# A minibinder against phenylacetate-coenzyme A ligase

A phenylalanine, flanked by a valine and a glutamate in one of the target's strands, was the landmark of this site, with a short helical stretch and a proline-bearing loop nearby. The target was phenylacetate-coenzyme A ligase from a Candidatus Competibacteraceae bacterium, possibly just one domain of the enzyme.

Target sequence: MLIVRGVNVFPTQVEEQIMRIAQLSGIYQIHLSREGHMDNVEVHCELQPNVSGQLSASELQQLMKELQHHIKTNVGISTQVKVFESFALPRTLTGKSRRVFDERPKQT

Starting binder, 83 residues: SNIVLVTILHKRNKFYVVYEGKRILVGSMKEKKKGKVSKKDKEKEEKVEWRLYRKAYKIAKKVEKKLRKKYGDNVVLLFRRIN

Computed backbone of the complex, before any changes:
Amino acid sequence: MLIVRGVNVFPTQVEEQIMRIAQLSGIYQIHLSREGHMDNVEVHCELQPNVSGQLSASELQQLMKELQHHIKTNVGISTQVKVFESFALPRTLTGKSRRVFDERPKQT
Amino acid sequence: SNIVLVTILHKRNKFYVVYEGKRILVGSMKEKKKGKVSKKDKEKEEKVEWRLYRKAYKIAKKVEKKLRKKYGDNVVLLFRRIN
């Protein structure tokens, strides 16, 4: 469970929204950072192999806006979305499946 | 009205930032060895790959910020890998 600007967020809620978009493969990462007093959330998501390299810049923007809207509506947080071509998201070889990267300062 | 694309491109052993017909070389990894590669060698290569990726991302974010002054929200960042 993540707490973002007072909102309780489970990573599976974000995953559910990603899985509704046919062009996305379901491979993703959630990156949290803090700028001043505000939490920033970036969702990094990967295209399906069969559409990777075939979307225009306009189609990419529309897909990003669609995901942002779904997450805002169904999860309750504003996000930035970054799209990766198929297999472009860095992976770990150590067998870790960490999908959340929280870079926010610790309170104590 | 057109969407401007900024691409972080990992092509073979090189990382680039590509935008508006320009290509900035960020850095290069050593070319892949044939044959046996130790676990330690794989981990070292991954650390270099992550370092170059983060460097490319930092450059691309600066480019994106500059382009947004000119194009507003019509700037898209894309990550691409070509082996």
């Amino acid at each position: 469970m993540l707490i973002v600007r007072g909102v309780n967020v489970f990573p599976t809620q974000v995953e559910e929204q990603i899985m509704r978009i046919a062009q996305l493969s379901g491979i993703y990462q959630i990156h949290l950072s803090r700028e001043g007093h505000m939490d920033n959330v970036e969702v990094h998501c990967e295209l399906q192999p069969n559409v990777s390299g075939q979307l225009s810049a306009s189609e990419l923007q529309q897909l990003m806006k669609e995901l942002q809207h779904h997450i805002k509506t169904n999860v309750g947080i504003s996000t930035q979305v970054k799209v990766f071509e198929s297999f472009a998201l860095p992976r770990t070889l150590t067998g870790k499946s960490r999908r959340v990267f929280d870079e926010r300062p610790k309170q104590t | 009205s057109n969407i401007v694309l900024v691409t972080i491109l990992h092509k073979r052993n090189k990382f680039y930032v590509v935008y508006e017909g320009k290509r900035i070389l960020v850095g290069s990894m050593k070319e892949k060895k044939k044959g046996k590669v130790s676990k330690k060698d794989k981990e070292k290569e991954e650390k270099v790959e992550w370092r170059l990726y983060r460097k490319a991302y930092k450059i691309a974010k600066k480019v994106e910020k500059k382009l947004r002054k000119k194009y507003g929200d019509n700037v898209v960042l894309l990550f691409r890998r070509i082996n």

Nothing was measured at the bench, so all structures and outcomes here are computational predictions. A script chose the mutations, and each variant was built on the current lead and compared with it. The first lead was the starting binder, which the model could not place on the target with confidence.

## The binder's fourth strand and its surroundings

Leu78Val, in the binder's fourth strand, ranked lower than the starting design. Valine is shorter than leucine and branches closer to the backbone, but neither version had a reliable pose, so no contact could account for the loss. Leu78 stayed.

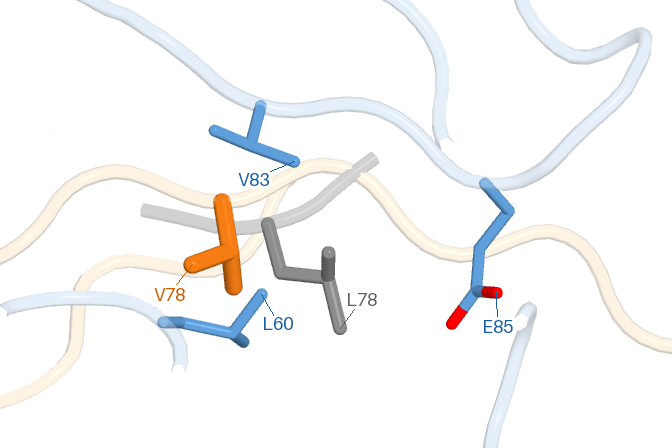
Leu78Val near target Leu60, Val83 and Glu85, with the old side chain in gray, the new one in orange and target residues in blue. In every panel, a dashed line is a polar contact in that particular model; the text follows the consensus of the predictions, so the two can differ.

Glu64Ile/Asp73Glu left the ranking essentially unchanged. The first mutation replaced an acid in the binder's first helix with a hydrophobic side chain, and the second lengthened an acid in a loop. The binder's placement remained uncertain, and neither was kept.

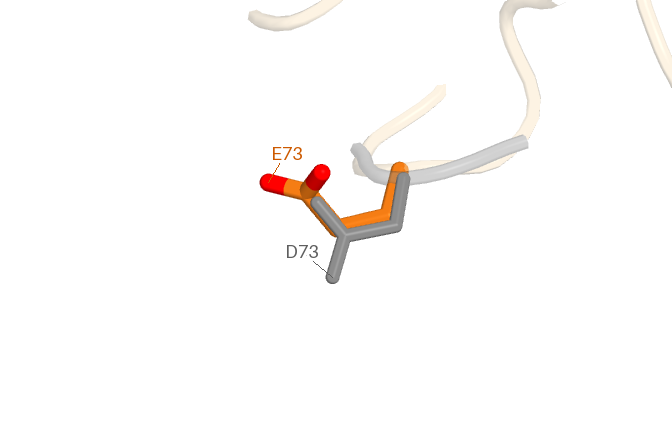
Asp73Glu, with no target residue near enough to be drawn.

For Phe79Tyr/Arg81His, the predicted effect was negative. Both lay in the fourth strand, one adding a hydroxyl to a ring and the other trading a long, charged side chain for a short, mostly neutral one. With no dependable pose, I could not blame either, and the pair was dropped.

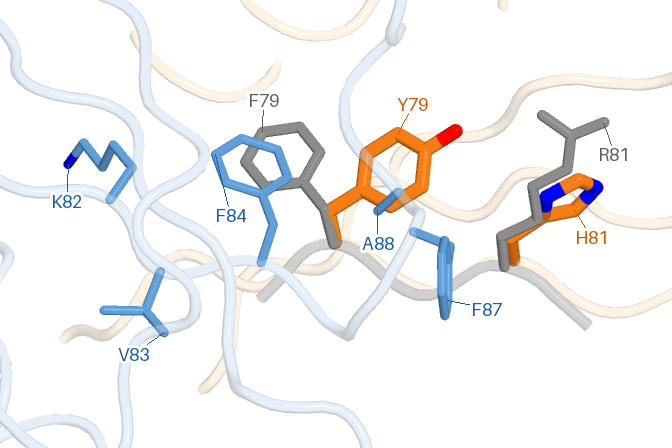
Phe79Tyr/Arg81His beside target Lys82, Val83, Phe84, Phe87 and Ala88.

Leu78Arg/Arg81Leu was also computed to be unfavorable. It swapped a hydrophobic and a charged residue along the same strand, and again the model settled on no pose. Both valine and arginine at 78 had come with losses, which hinted that leucine suited the position. The starting design remained the lead.

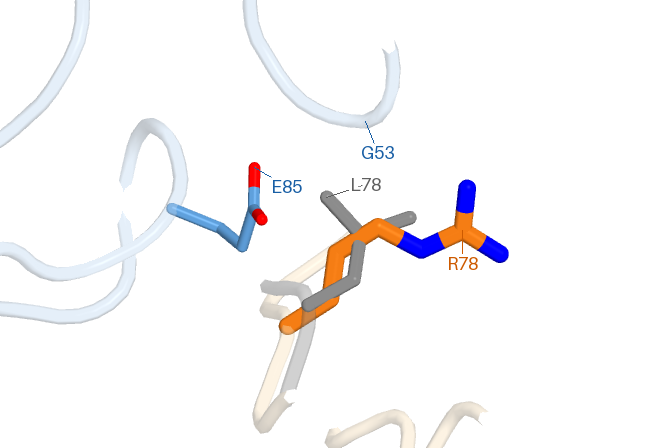
Leu78Arg near target Gly53 and Glu85, with the old binder laid onto the new pose.

## The helix against the target's strands and proline loop

Lys61Thr/Asn74Ser brought a large predicted gain. The binder now took up a well-defined pose, in which Thr61, in its first helix, hydrogen-bonded to target Lys82. Ser74, in a binder loop, made no lasting contact with the target.

A lysine at 61 would plausibly have set one positive charge against another, whereas threonine offered a small, neutral partner for the target's amino group. That made Thr61 the more appealing explanation, although the two mutations were never separated. Both were carried forward in the new lead.

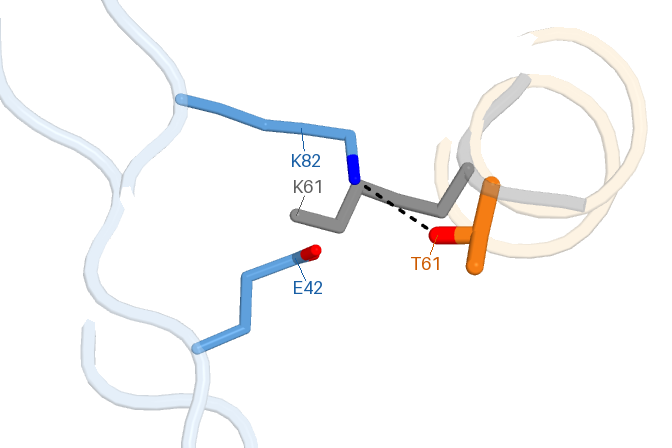
Lys61Thr beside target Glu42 and Lys82, with the old binder laid onto the new pose.

With Glu46Leu, the binder became much less likely to bind, by the model. Glu46, in the first helix, had rested against target Leu93, and after the mutation the whole pose became uncertain. One might have expected leucine to suit a leucine neighbor. Perhaps the acid mattered for its charge, with target Arg91 close by, or for the binder's own helix, but the contacts did not establish either. Glu46 was retained.

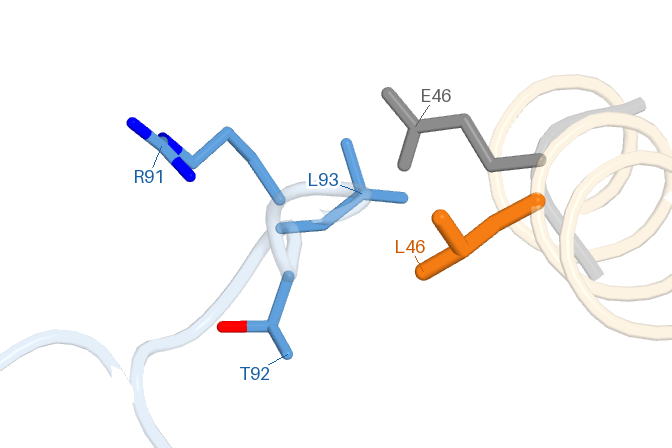
Glu46Leu next to target Arg91, Thr92 and Leu93.

Tyr53Leu/Tyr57Glu ranked below the current lead. Binder Tyr53 had packed against target Pro90 and hydrogen-bonded to the backbone of Ala88, and leucine kept only the packing. Binder Tyr57 had lain against target His31, His44 and Phe84, whereas glutamate merely grazed Gln29, His31, His44 and Lys82.

A new hydrogen bond from binder Glu46 to target Thr94 did not make up the difference. My reading was that a charged side chain at 57 covered this ring-lined patch poorly, though the change at 53 may have contributed. Neither mutation was kept.

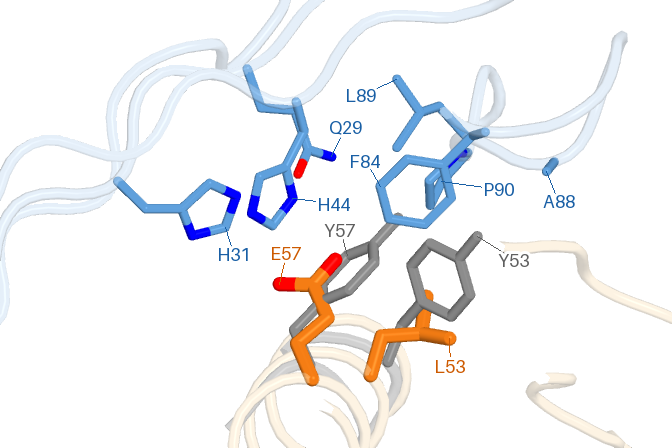
Tyr53Leu/Tyr57Glu among target Gln29, His31, His44, Phe84, Ala88 and Pro90.

Glu46Met/Arg80Lys produced a large predicted loss. In the lead, binder Glu46 touched target Leu93, and binder Arg80, in the fourth strand, lay against target Glu85. The variant could no longer be placed reliably. Since Arg80Lys conserved the charge and Glu46Leu alone had caused a similar collapse, I suspected position 46, without being able to clear Lys80. The lead was unchanged.

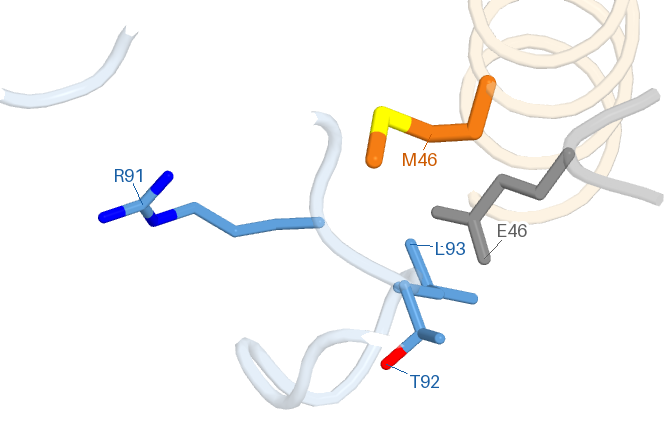
Glu46Met next to target Arg91, Thr92 and Leu93.

Ile3Thr/Glu46Lys ranked far lower as well. In the binder's first strand, Ile3 had packed against Ala57 and Leu60 of the target helix, and the smaller, polar threonine reached only Ala57. Binder Lys46 kept the contact with target Leu93 and added a hydrogen bond to the backbone of Arg91.

The pose shifted, however. Binder Arg54 left target Phe101, and binder Tyr57 moved from target Phe84 to Lys82. Thr3 may have shared the blame, but every variant that removed Glu46 had fared badly, whether the replacement was hydrophobic or basic. This one was discarded too.

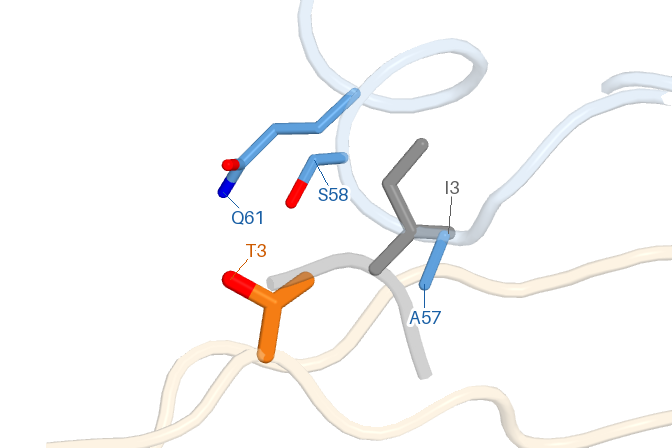
Ile3Thr near target Ala57, Ser58 and Gln61, with the old binder laid onto the new pose.

## Strand edges and the histidine patch

Leu77Phe, in the binder's fourth strand, was computed to be favorable. Leucine had only brushed target Val83, and phenylalanine brushed both Val83 and Leu60. Such light contact hardly explained the gain, and the larger ring may instead have steadied the strand within the binder. Binder Tyr53 lost its hydrogen bond to the backbone of target Ala88, which suggested that this bond was dispensable. The variant became the current lead.

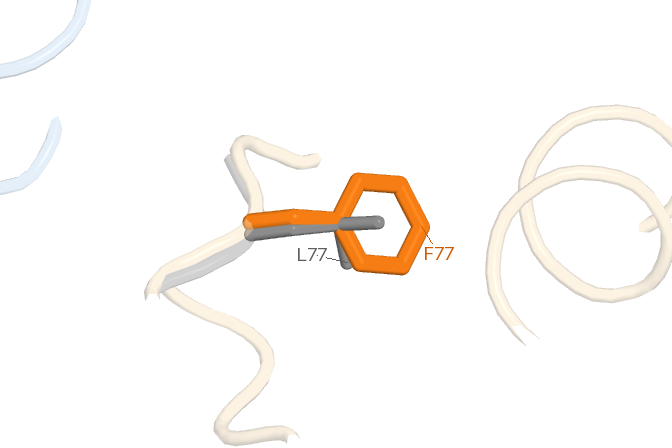
Leu77Phe, with no target residue close enough to appear.

The predicted effect of Asn2Met/Tyr57Leu was strongly positive. Position 2, in the binder's first strand, made only glancing contact with target Ala57 before and after. In the lead, binder Tyr57 had packed against target His31, His44 and Lys82 and hydrogen-bonded to Glu42 and His44. Leucine kept just the packing on His44.

The new contacts appeared in the fourth strand. Binder Phe79 packed against target Val83, while binder Arg81 hydrogen-bonded to the backbone of target Ala88 and lay against Pro90. A compact hydrophobic residue at 57 may have let the strand seat more closely while still covering the histidine, as glutamate had not. Neither mutation was tested alone, and both went into the new lead.

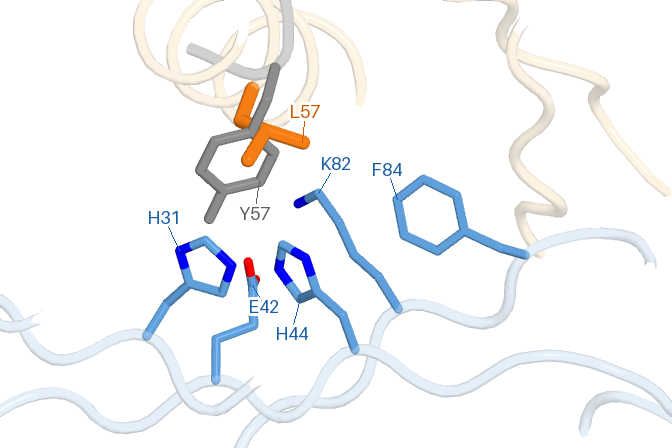
Tyr57Leu facing target His31, Glu42, His44, Lys82 and Phe84.

## Along the helix and the binder's sheet

Lys65Phe made no appreciable difference to the ranking. Lys65, in the binder's helix, had formed a salt bridge with target Glu35, and phenylalanine found no steady partner. The bridge apparently contributed little, as is common for ion pairs exposed to water. The lead kept its lysine.

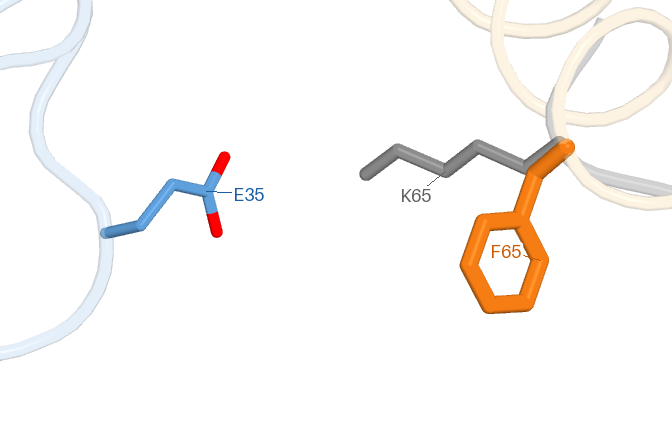
Lys65Phe near target Glu35.

Met2Ile ranked level with the current lead. Both side chains only skimmed target Ala57, so this binder position seemed indifferent to which of the two hydrophobic shapes it held. Met2 stayed.

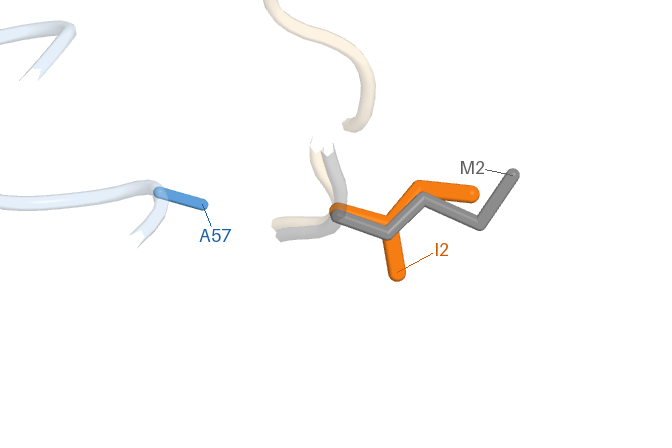
Met2Ile beside target Ala57.

Leu5Glu/Asp73Ser was computed to be roughly neutral. Leu5, in the binder's first strand, had scarcely reached target Glu85, and glutamate brought a like charge close to it. Binder loop position 73 grazed target Gln61 as either aspartate or serine. Meanwhile, binder Ser1 gained a contact with target Ala57 as binder Val76 lost one. Any repulsion was presumably weak or offset, and the variant was not adopted.

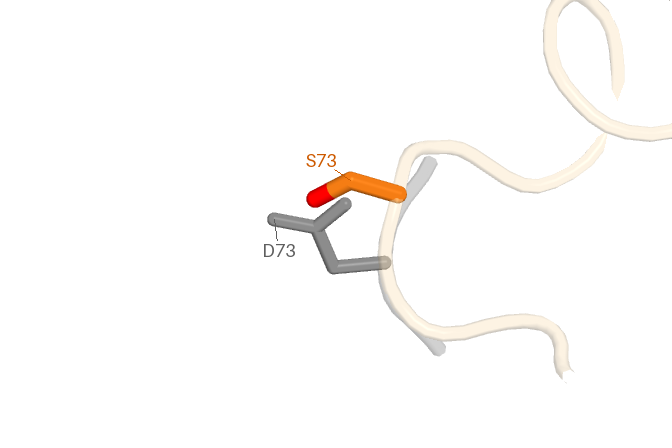
Asp73Ser, with no target residue within drawing range.

Phe79Asp came with a large predicted loss. Binder Phe79 had packed against target Lys82, Val83 and Phe84, while its backbone hydrogen-bonded to those of Val83 and Glu85, pairing the fourth strand with the target's strand. Aspartate lost those bonds and made only faint contact with target Phe84, Glu85 and Ala88.

The damage spread as the pose shifted. Binder Ile3 left target Leu60, Trp50 left target Phe101, and Tyr53 left target Pro90. New contacts from binder Ile3, Leu57 and Lys65 to target Ser58, Phe84 and Glu35, respectively, did not compensate. Aspartate is a poor strand former and costly to bury, so it probably undermined both the packing and the backbone pairing. Phe79 was retained.

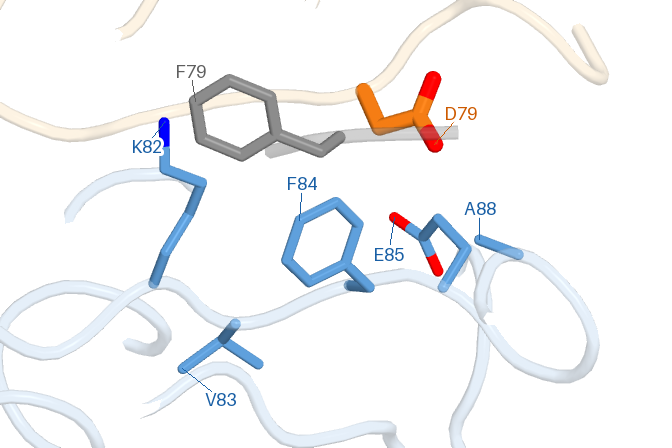
Phe79Asp against target Lys82, Val83, Phe84, Glu85 and Ala88.

Lys58Met/Leu78Phe yielded neither a predicted gain nor a loss. In the binder's helix, methionine gave up the salt bridge from Lys58 to target Glu103. In the fourth strand, phenylalanine preserved the packing of Leu78 against target Leu60, Val83, Phe84 and Glu85, and also reached Leu47. The patch evidently had room for a ring, but the two effects could have been small or could have cancelled. The lead stood.

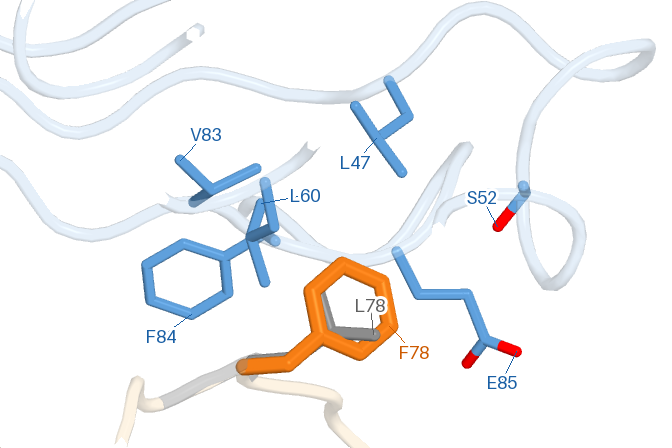
Leu78Phe among target Leu47, Ser52, Leu60, Val83, Phe84 and Glu85.

Leu5Ala left the binder about as likely to bind, by the model. The faint contact with target Glu85 disappeared, and binder Ile3 picked up one with target Ser56. Together with the glutamate variant, this suggested that position 5 did little for the interface. The mutation was not kept.

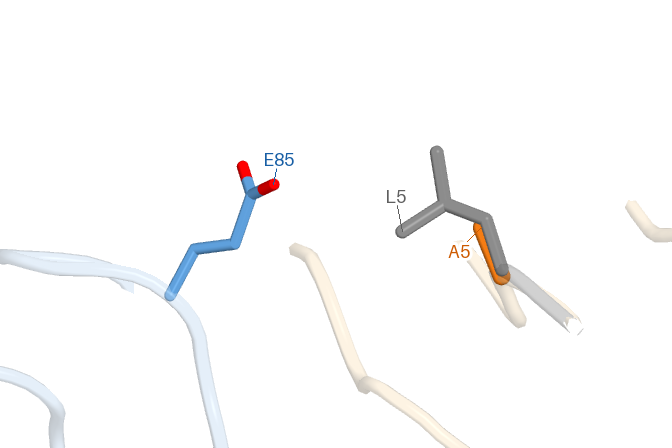
Leu5Ala near target Glu85.

## The whole interface

The best design overall carried Asn2Met/Tyr57Leu/Lys61Thr/Asn74Ser/Leu77Phe. It ranked far higher than the start, and its predicted interface was confident.

Final binder: SMIVLVTILHKRNKFYVVYEGKRILVGSMKEKKKGKVSKKDKEKEEKVEWRLYRKALKIATKVEKKLRKKYGDSVVFLFRRIN

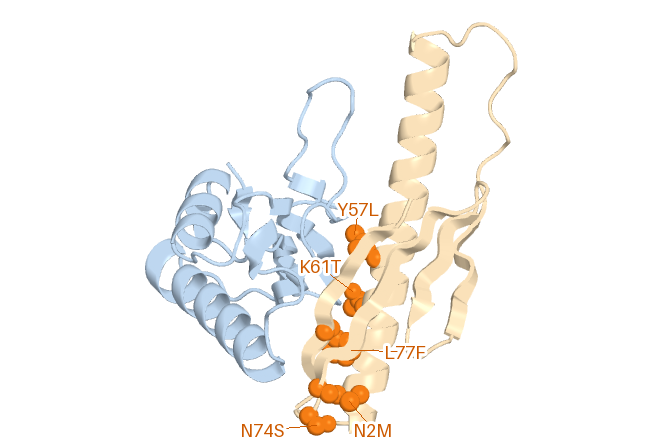
The final complex, with the target in pale blue, the binder in pale orange and the side chains that differ from the start as orange spheres.

Above all, the predictions favored a binder strand paired with the target backbone at Val83 and Glu85. Binder Phe79 provided that pairing and covered target Lys82 to Phe84, with a large hydrophobic neighbor, leucine or perhaps phenylalanine, at 78. Binder Ile3 and Val76 extended the nonpolar surface onto target Ala57 and Leu60, and phenylalanine was preferred to leucine at binder position 77. At the strand's other end, Arg80 lay against target Glu85 and Arg81 reached target Ala88 and Pro90.

Along the binder's helix, the favored designs had a compact hydrophobic residue at 57 against target His44 and a small hydrogen-bonding one at 61 facing target Lys82, though each arrived with a second mutation. Binder Trp50, Tyr53 and Arg54 covered target Pro90 and Phe101, and binder Glu64 paired with target Lys82 despite sitting near Glu42. The salt bridges from binder Lys58 and Lys65 appeared optional, and positions 2 and 5 tolerated the changes tried late in the run.

The predictions argued most clearly against an acid at binder position 79 and against replacing binder Glu46, which ended up beside target Thr92. Less firmly, they disfavored an acid at 57, a lysine at 61 and a small polar residue at 3.